Mutating a nanobody against a tail terminator protein

The target is the tail terminator from Pseudomonadaceae, possibly a single domain of it, with this sequence: MQLIATRVTDFLAEQLRKFTTVNGYPLDLAGVHVGQFYEDLPQGEPLPLATLVAASTSDATTPAGVVLSGMRGRAYQVEVVINFDLHPGIERHALLDLIEWGIGRAVRERPPPDLRGLLQSVTLGDVQFNYPAPGHSLAIVQAQVNAVFVEQYQP

Our starting nanobody, numbered sequentially along its chain, is: EVQLVESGGGVVQPGRSLRLSCAASGFTMSDYYMHWVRQAPGKGLEWIGNINNEGDIFYNPSLKSLVTISRDDSTNTLYLQMNSLRAEDTAIYYCARTDPRTAGLEIYFDYWGKGTLVTVSS

The predicted pose of the binder on its target:
Amino acid sequence: MQLIATRVTDFLAEQLRKFTTVNGYPLDLAGVHVGQFYEDLPQGEPLPLATLVAASTSDATTPAGVVLSGMRGRAYQVEVVINFDLHPGIERHALLDLIEWGIGRAVRERPPPDLRGLLQSVTLGDVQFNYPAPGHSLAIVQAQVNAVFVEQYQP
Amino acid sequence: EVQLVESGGGVVQPGRSLRLSCAASGFTMSDYYMHWVRQAPGKGLEWIGNINNEGDIFYNPSLKSLVTISRDDSTNTLYLQMNSLRAEDTAIYYCARTDPRTAGLEIYFDYWGKGTLVTVSS
Repeated sequence: MQLIATRVTDFLAEQLRKFTTVNGYPLDLAGVHVGQFYEDLPQGEPLPLATLVAASTSDATTPAGVVLSGMRGRAYQVEVVINFDLHPGIERHALLDLIEWGIGRAVRERPPPDLRGLLQSVTLGDVQFNYPAPGHSLAIVQAQVNAVFVEQYQP
Repeated sequence: EVQLVESGGGVVQPGRSLRLSCAASGFTMSDYYMHWVRQAPGKGLEWIGNINNEGDIFYNPSLKSLVTISRDDSTNTLYLQMNSLRAEDTAIYYCARTDPRTAGLEIYFDYWGKGTLVTVSS
């Protein structure tokens, strides 16, 4: 039995794996890593890469704090890690803007039929641009991706 | 001007069925998420379900077997069919709207109806 929450995570990972120039994205991701932040990956992982981590889950609420039982909100952290030295033909700020755009595109794809009626929405939240320290070339675009889905606790 | 008007409530015996309506004006219902929520006496809001702007219908799992949501785009009307009503289904029933562009972890109801009271009493 595969949980709905796991199916949502797998859907998002699959969308990130489509992040390639053949599919109209600004670069080819060399890998997508689920369940680990970049800082926890082994050294030497090929770049550029993405990570996808489910950071929190709670019952969905209204702004007044009223809990809406039956609906779960999940916040994911998505990182896209690049080395600017590998992309010399584009300005640094423009590349990071294209990466933010690409994350937004990837997560807005309509879910497959088996998640329709279960995955209500996926939205892009805050995005943080982490520029390299002086003398370094590694950058991270870190984005919150929010999924709202129906969870079933009765088999 | 956006308005949502619920109707169809009343006093009904346990075991009976009831159909509620929510007539919308001032906007096209199919462009938004449209929800049914209820509030029983002394309790908080309970989400019943919704229909999104793509026509997909979502239900609170605890109520899924008891209710059916539908939408008639030609009349801009949302429906809630409730079957096998029980005393605990006594509540004020509201329809509510969410703009899909503001969707996030919090459910933001930008417009509500006034509600329609359903009393299930023997």

Every structure here is a computed model of target and binder, and every binding outcome is a prediction, with nothing measured.

Consider L105H, in the binder's CDR3, where the leucine rests against target G73, R74 and N146. Relative to the starting design, the predicted affinity is lowered. The model cannot place this variant reliably, so we have no new contacts to read. A polar ring may simply suit this patch less than a nonpolar chain does. We keep the leucine.

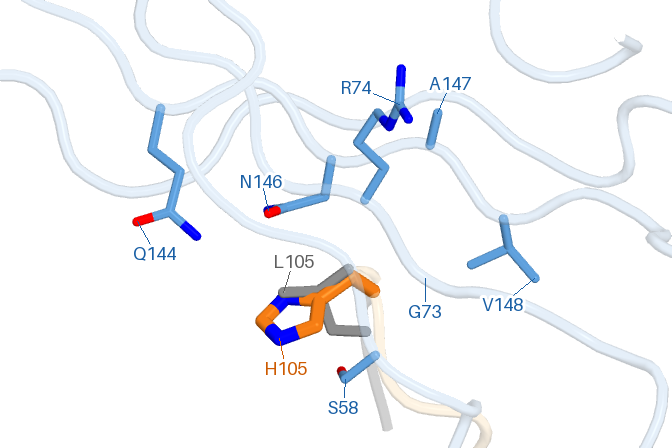
L105H near target G73, R74 and N146, with the old side chain in gray, the new one in orange and target residues in blue. Only one of the repeated predictions is pictured each time, with dashes for its possible hydrogen bonds; the discussion ignores those that don't recur across predictions.

Next we pair A103L with F109Y, both in CDR3. Binder A103 grazes target S121 and T123, while F109 lies against target T62 and L68. Under these mutations, the predicted affinity moves upward, and this becomes the best design so far. Both new residues keep the same partners, and binder Y33 gains a hydrogen bond to the backbone of target Q120. That bond may help, but we cannot say which mutation is responsible.

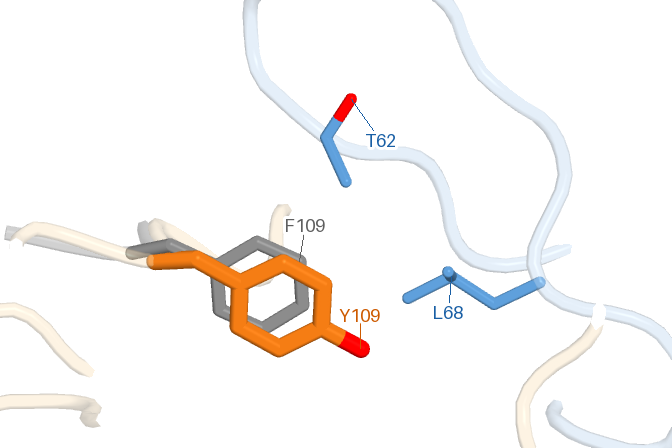
F109Y beside target T62 and L68.

Now to CDR2, for D56E and I57T. Binder D56 forms a salt bridge with target R110 and leans on R116, and binder I57 just brushes target G117. With this pair, the modelled binder appears to bind far less tightly, and we keep neither. Its position on the target is uncertain. A longer acid could misalign the salt bridge, though the polar threonine could also contribute.

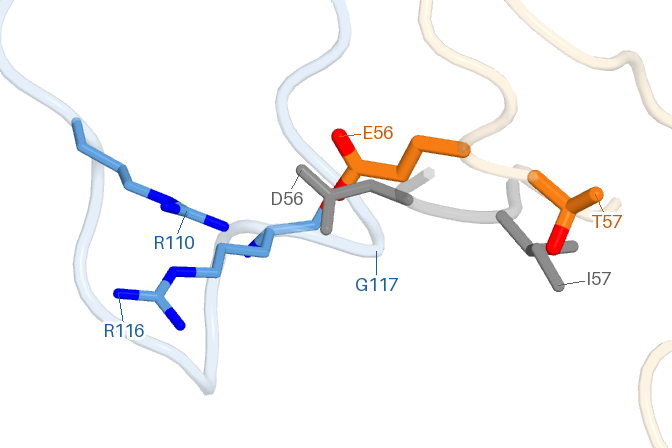
D56E and I57T with target R110, R116 and G117.

Consider I57P, which replaces that same isoleucine at the edge of target G117. Relative to the best design so far, the predicted affinity is sharply lowered, and no dependable complex emerges. Proline restricts the backbone and removes its amide hydrogen, so it may distort the stretch that carries binder D56 and F58.

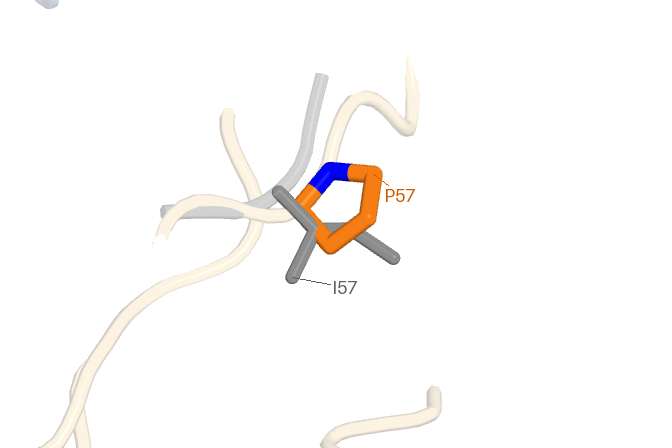
I57P, with no target residue close enough to draw.

I57L also replaces the isoleucine skimming target G117, this time with its isomer. Under this mutation, the computed affinity moves far upward, and we carry it forward. The leucine itself still hardly reaches G117. The changes are elsewhere: binder V37 now meets target V66, and binder L45 and W47 form backbone-to-backbone hydrogen bonds with target V67. Meanwhile binder W47 leaves target V150, and binder Y109 leaves target L68. The framework's new backbone pairing could account for the gain, but the contacts don't tell us how position 57 would bring it about.

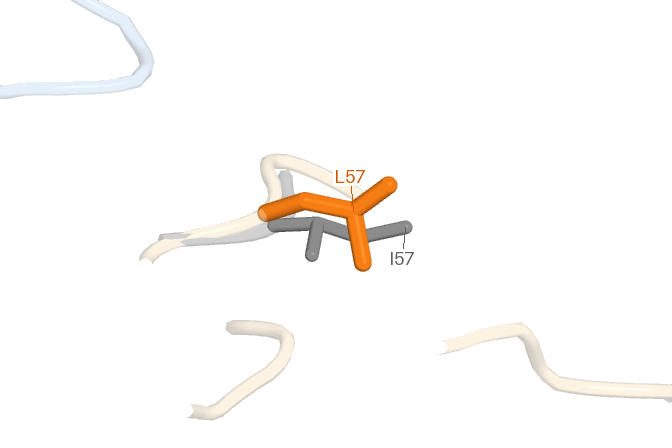
I57L, with no target residue near enough to show.

Take N52D with E54D. Binder N52 has no lasting contact, while E54 holds target R110 through a salt bridge, packing and a backbone hydrogen bond. With these mutations, the binder is predicted to bind much less tightly. D52 only skims target Q120, and D54 scarcely reaches R110. Binder D56 also loses target R116, and binder L103 loses target S121. Aspartate may be too short at 54, though the added charge at 52 could matter too.

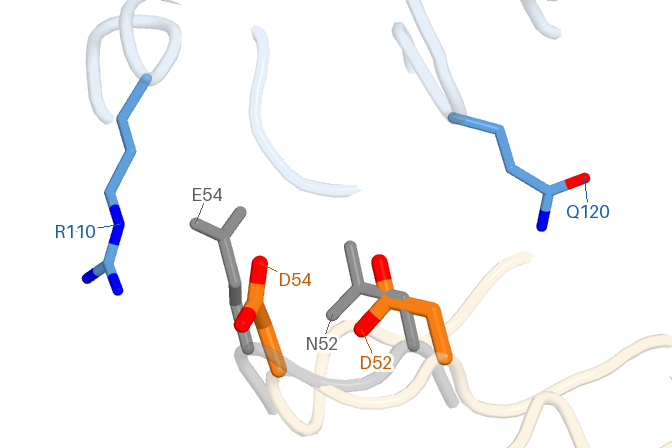
N52D and E54D with target R110 and Q120.

Consider N50L with Y59F. Binder N50 hydrogen-bonds to target Q120, and Y59 lightly touches target V150. Against the best design so far, the expected affinity is greatly lowered. L50 sits against Q120, but its side chain cannot hydrogen-bond, and F59 only grazes target G117 and V150. The framework rearranges as well: binder V37 leaves target V66, the pairing with target V67 goes, and binder W47 bonds to target S69 instead. Losing a polar partner for Q120 is one plausible cause.

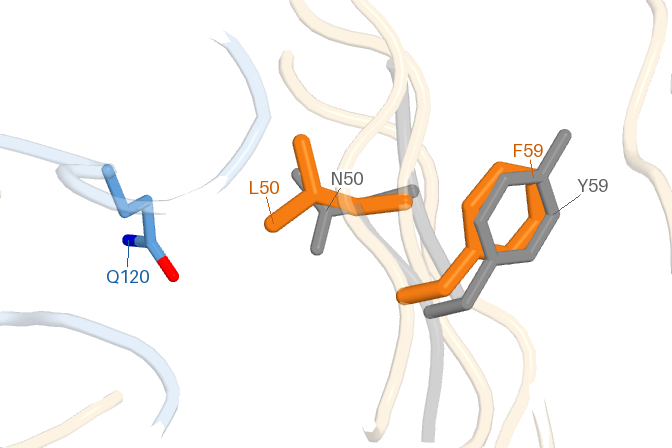
N50L and Y59F with target Q120.

Back in CDR3, we have L105F and Y109E. The leucine lies on target G73, R74 and N146, and the tyrosine on target T62 and V66. Under this pair, the predicted affinity moves far downward. Neither new residue holds a steady contact, and the binder shifts, giving up its pairing with target V67. Phenylalanine, like histidine, may be the wrong shape for 105, and a charge at 109 probably sits poorly beside a valine.

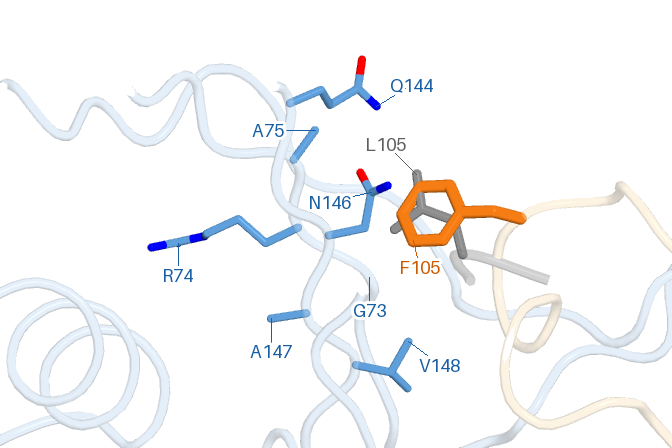
L105F near target G73, R74, N146 and V148.

The next design combines L57K and G104Y. Binder L57 brushes target G117, and G104 sits just within reach of target S121, T123 and V148. With these mutations, the modelled binder appears to bind far less tightly, and it finds no trustworthy placement. Tyrosine may need more room than the glycine leaves, but we cannot separate that from the new charge at 57.

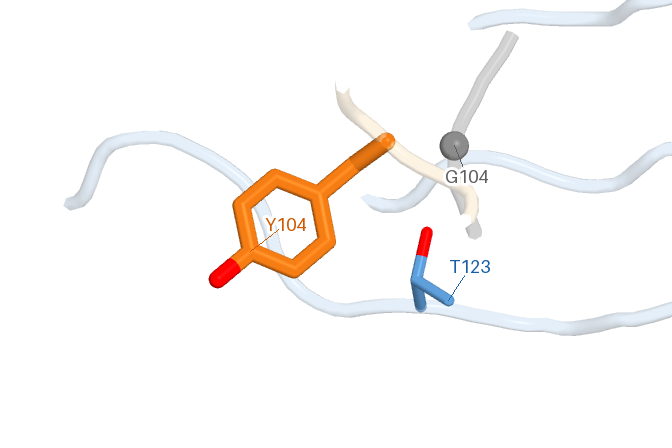
G104Y near target T123, with the variant laid onto the earlier design's pose.

Consider I107V. Binder I107 pairs its backbone with that of target T61 and nestles among target T62, L68 and M71. Relative to the best design so far, the predicted affinity is greatly lowered. Valine keeps the backbone bond and L68 but loses T62 and M71. Binder Y109 picks up target L68, while the V37 contact and the framework's pairing with target V67 disappear. Isoleucine's extra carbon seems to fill this largely nonpolar spot and help seat the binder.

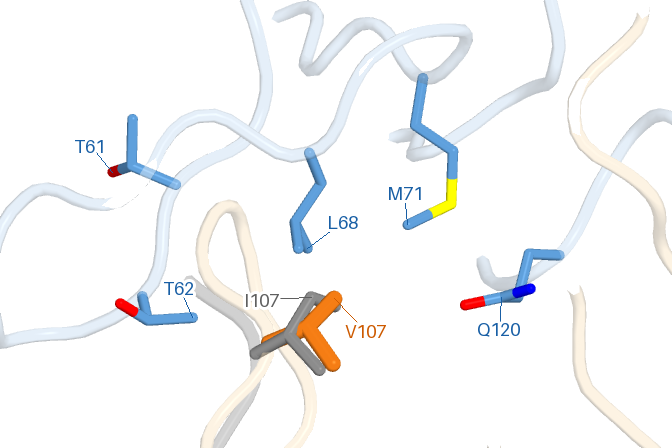
I107V among target T61, T62, L68 and M71.

Now L57I and Y109F restore two starting residues. Binder L57 grazes target G117, and Y109 rests on target T62 and V66. Under these reversions, the computed affinity moves steeply downward. I57 still grazes G117, but F109 moves to target L68, binder V37 leaves target V66, and the pairing with target V67 is lost. The tyrosine may help hold that target loop against the framework, though either reversion could be responsible.

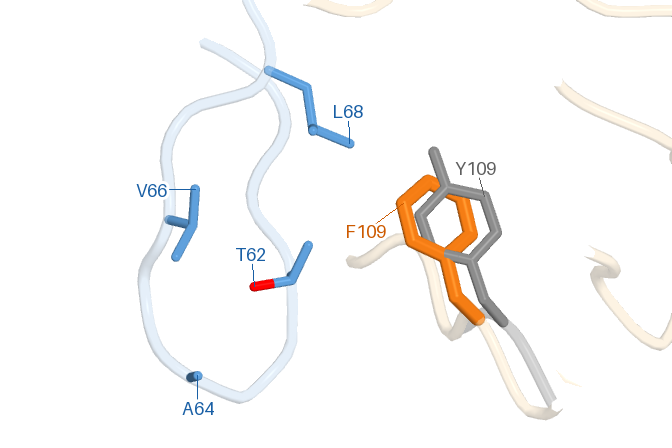
Y109F with target T62, A64, V66 and L68.

Then come F58M and Y109N. Binder F58 spreads across target G117, L118, L119 and Q120, and Y109 again starts on target T62 and V66. With both mutations, the binder is expected to bind much less tightly. The modelled complex is too uncertain to read. Each mutation removes a broad aromatic face, so lost packing is a reasonable guess at either site.

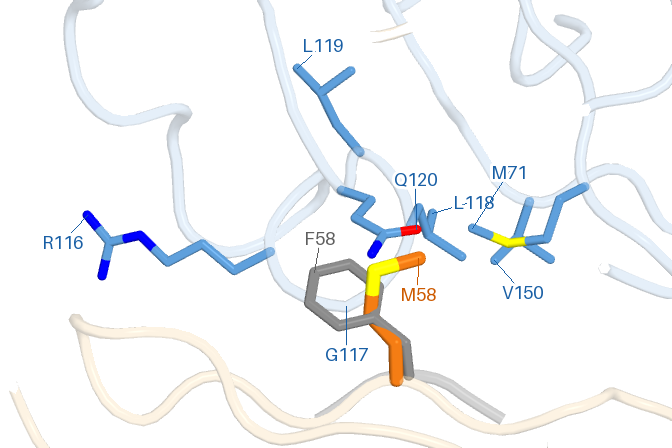
F58M beside target G117, L118, L119 and Q120.

Consider Y108Q with Y109F. Binder Y108 lies against target P63, next to Y109 on target T62 and V66. Compared with the best design so far, the predicted affinity is lowered. Q108 keeps P63, and F109 keeps T62 but trades V66 for L68. Binder W47 gains target G70 and V150, yet the V37 contact and the pairing with target V67 go again. Both designs that restore F109 share this loss, which hints at a role for the tyrosine's hydroxyl without isolating it.

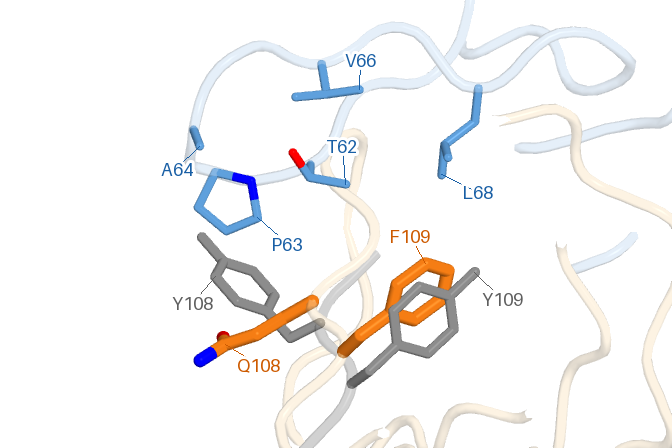
Y108Q and Y109F with target T62, P63, V66 and L68.

Next is L57V with Y108I, changing the binder's light touch on target G117 and its ring on target P63. Under this pair, the predicted affinity moves far downward. Neither replacement keeps a stable contact, and the same framework contacts with target V66 and V67 are lost. Aromatic rings stack well on proline, so isoleucine may be a poor substitute, although the valine may share the blame.

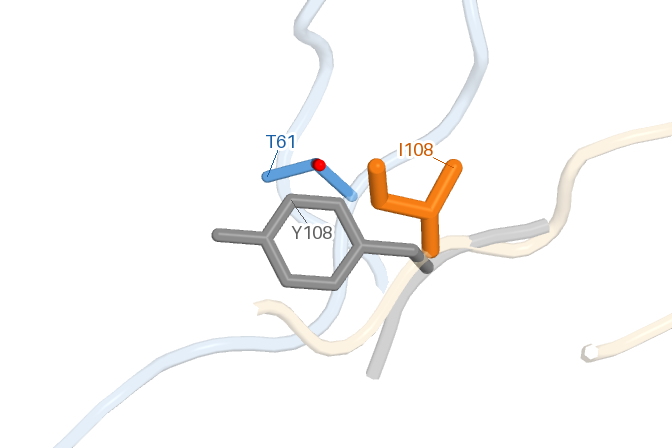
Y108I near target T61, with the old binder laid onto the new pose.

G104I changes only the glycine that skirts target S121, T123 and V148. With this mutation, the modelled binder appears to bind far less tightly, and its placement is unreliable. This echoes the design containing G104Y. There may be no room for bulk here, or CDR3 may need a backbone shape that glycine adopts easily.

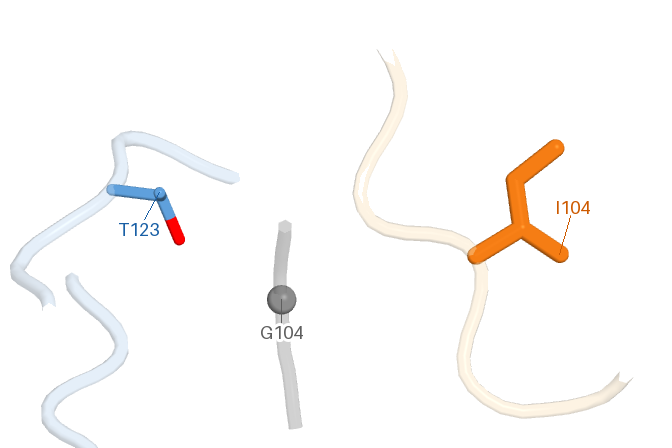
G104I near target T123, with the variant overlaid on the earlier design's pose.

Consider E106T, where the binder's glutamate makes only glancing contact with target T61 and P63. Relative to the best design so far, the predicted affinity is raised, and we carry the mutation forward. The threonine settles against P63. A short, neutral side chain with a methyl group probably suits the proline ring better than a long, charged one.

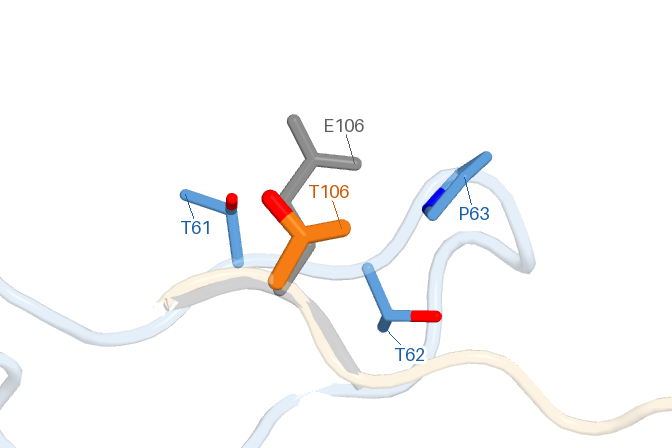
E106T beside target T61, T62 and P63.

On that background we try L57I alone, at the leucine brushing target G117. Under this mutation, the predicted affinity hardly moves, and the leucine stays. Isoleucine makes the same faint contact, and the pairing with target V67 survives. So leucine's earlier advantage seems to depend on context. Perhaps T106 now steadies the arrangement, but the contacts don't settle that.

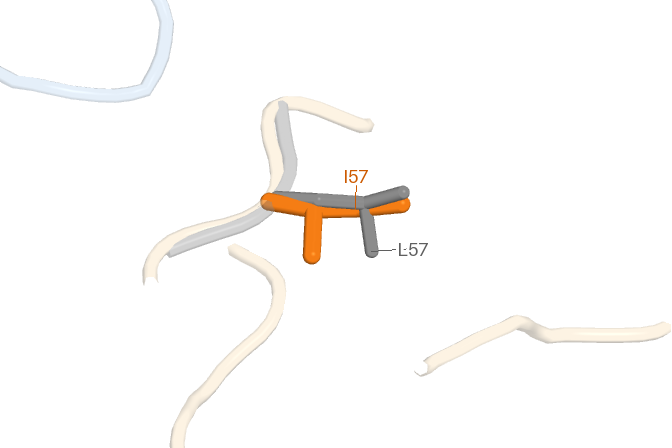
L57I, with no target residue within drawing distance.

Now take D56E alone, at the aspartate that bridges to target R110 and leans on R116. With this mutation, the binder is predicted to bind far less tightly. Glutamate keeps R116 and hydrogen-bonds to the backbone of target G117, but the salt bridge is gone, and binder E54 loses its packing against R110. The charge is unchanged, so the likely problem is where the longer chain puts it.

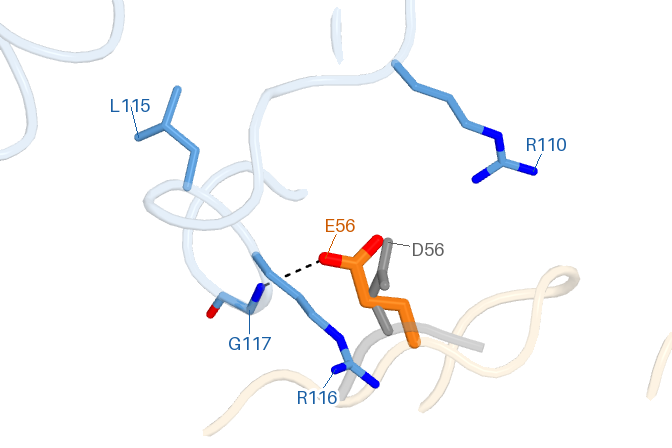
D56E with target R110, R116 and G117.

The best design overall carries I57L, A103L, E106T and F109Y, and is predicted to bind far more tightly than the start, with a confidently modelled interface. Its sequence is: EVQLVESGGGVVQPGRSLRLSCAASGFTMSDYYMHWVRQAPGKGLEWIGNINNEGDLFYNPSLKSLVTISRDDSTNTLYLQMNSLRAEDTAIYYCARTDPRTLGLTIYYDYWGKGTLVTVSS

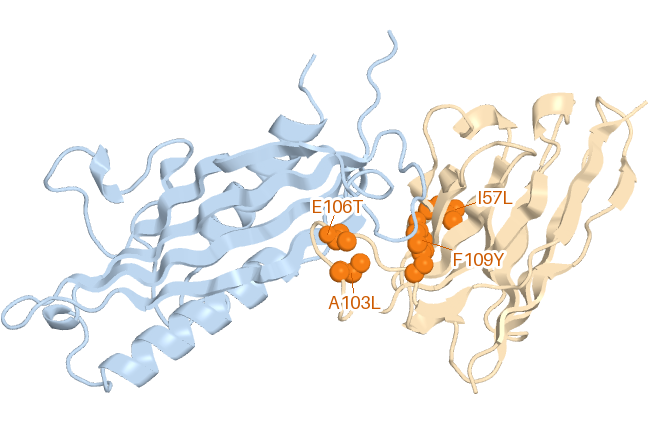
The whole final complex, with the target in pale blue, the binder in pale orange and the side chains that differ from the start as orange spheres.

So what does this target want from a binder? At target R110, the predictions favor acids of particular lengths: aspartate at binder 56 and, less certainly, glutamate at 54. Around target G117 to Q120, they favor an aromatic ring at binder 58 and hydrogen-bonding partners at 50 and 33, though that evidence comes from paired mutations, and 33 itself is never varied.

Along target T61 to M71, they favor close, uncharged packing from the binder: threonine at 106, isoleucine at 107, and probably tyrosines at 108 and 109. The framework shares this work, with binder V37, L45 and W112 against target V66, and the backbones of L45 and W47 paired with target V67. Many of the designs predicted to be weaker lose that pairing.

The predictions also favor keeping glycine at binder 104, leucine at 105, and leucine at 57, where isoleucine does about as well in the final background. They argue against bulk at 104, rings at 105 and proline at 57. And they warn against assuming that a conservative mutation is harmless, since one carbon more at 56, or one fewer at 107, is enough for a large predicted loss.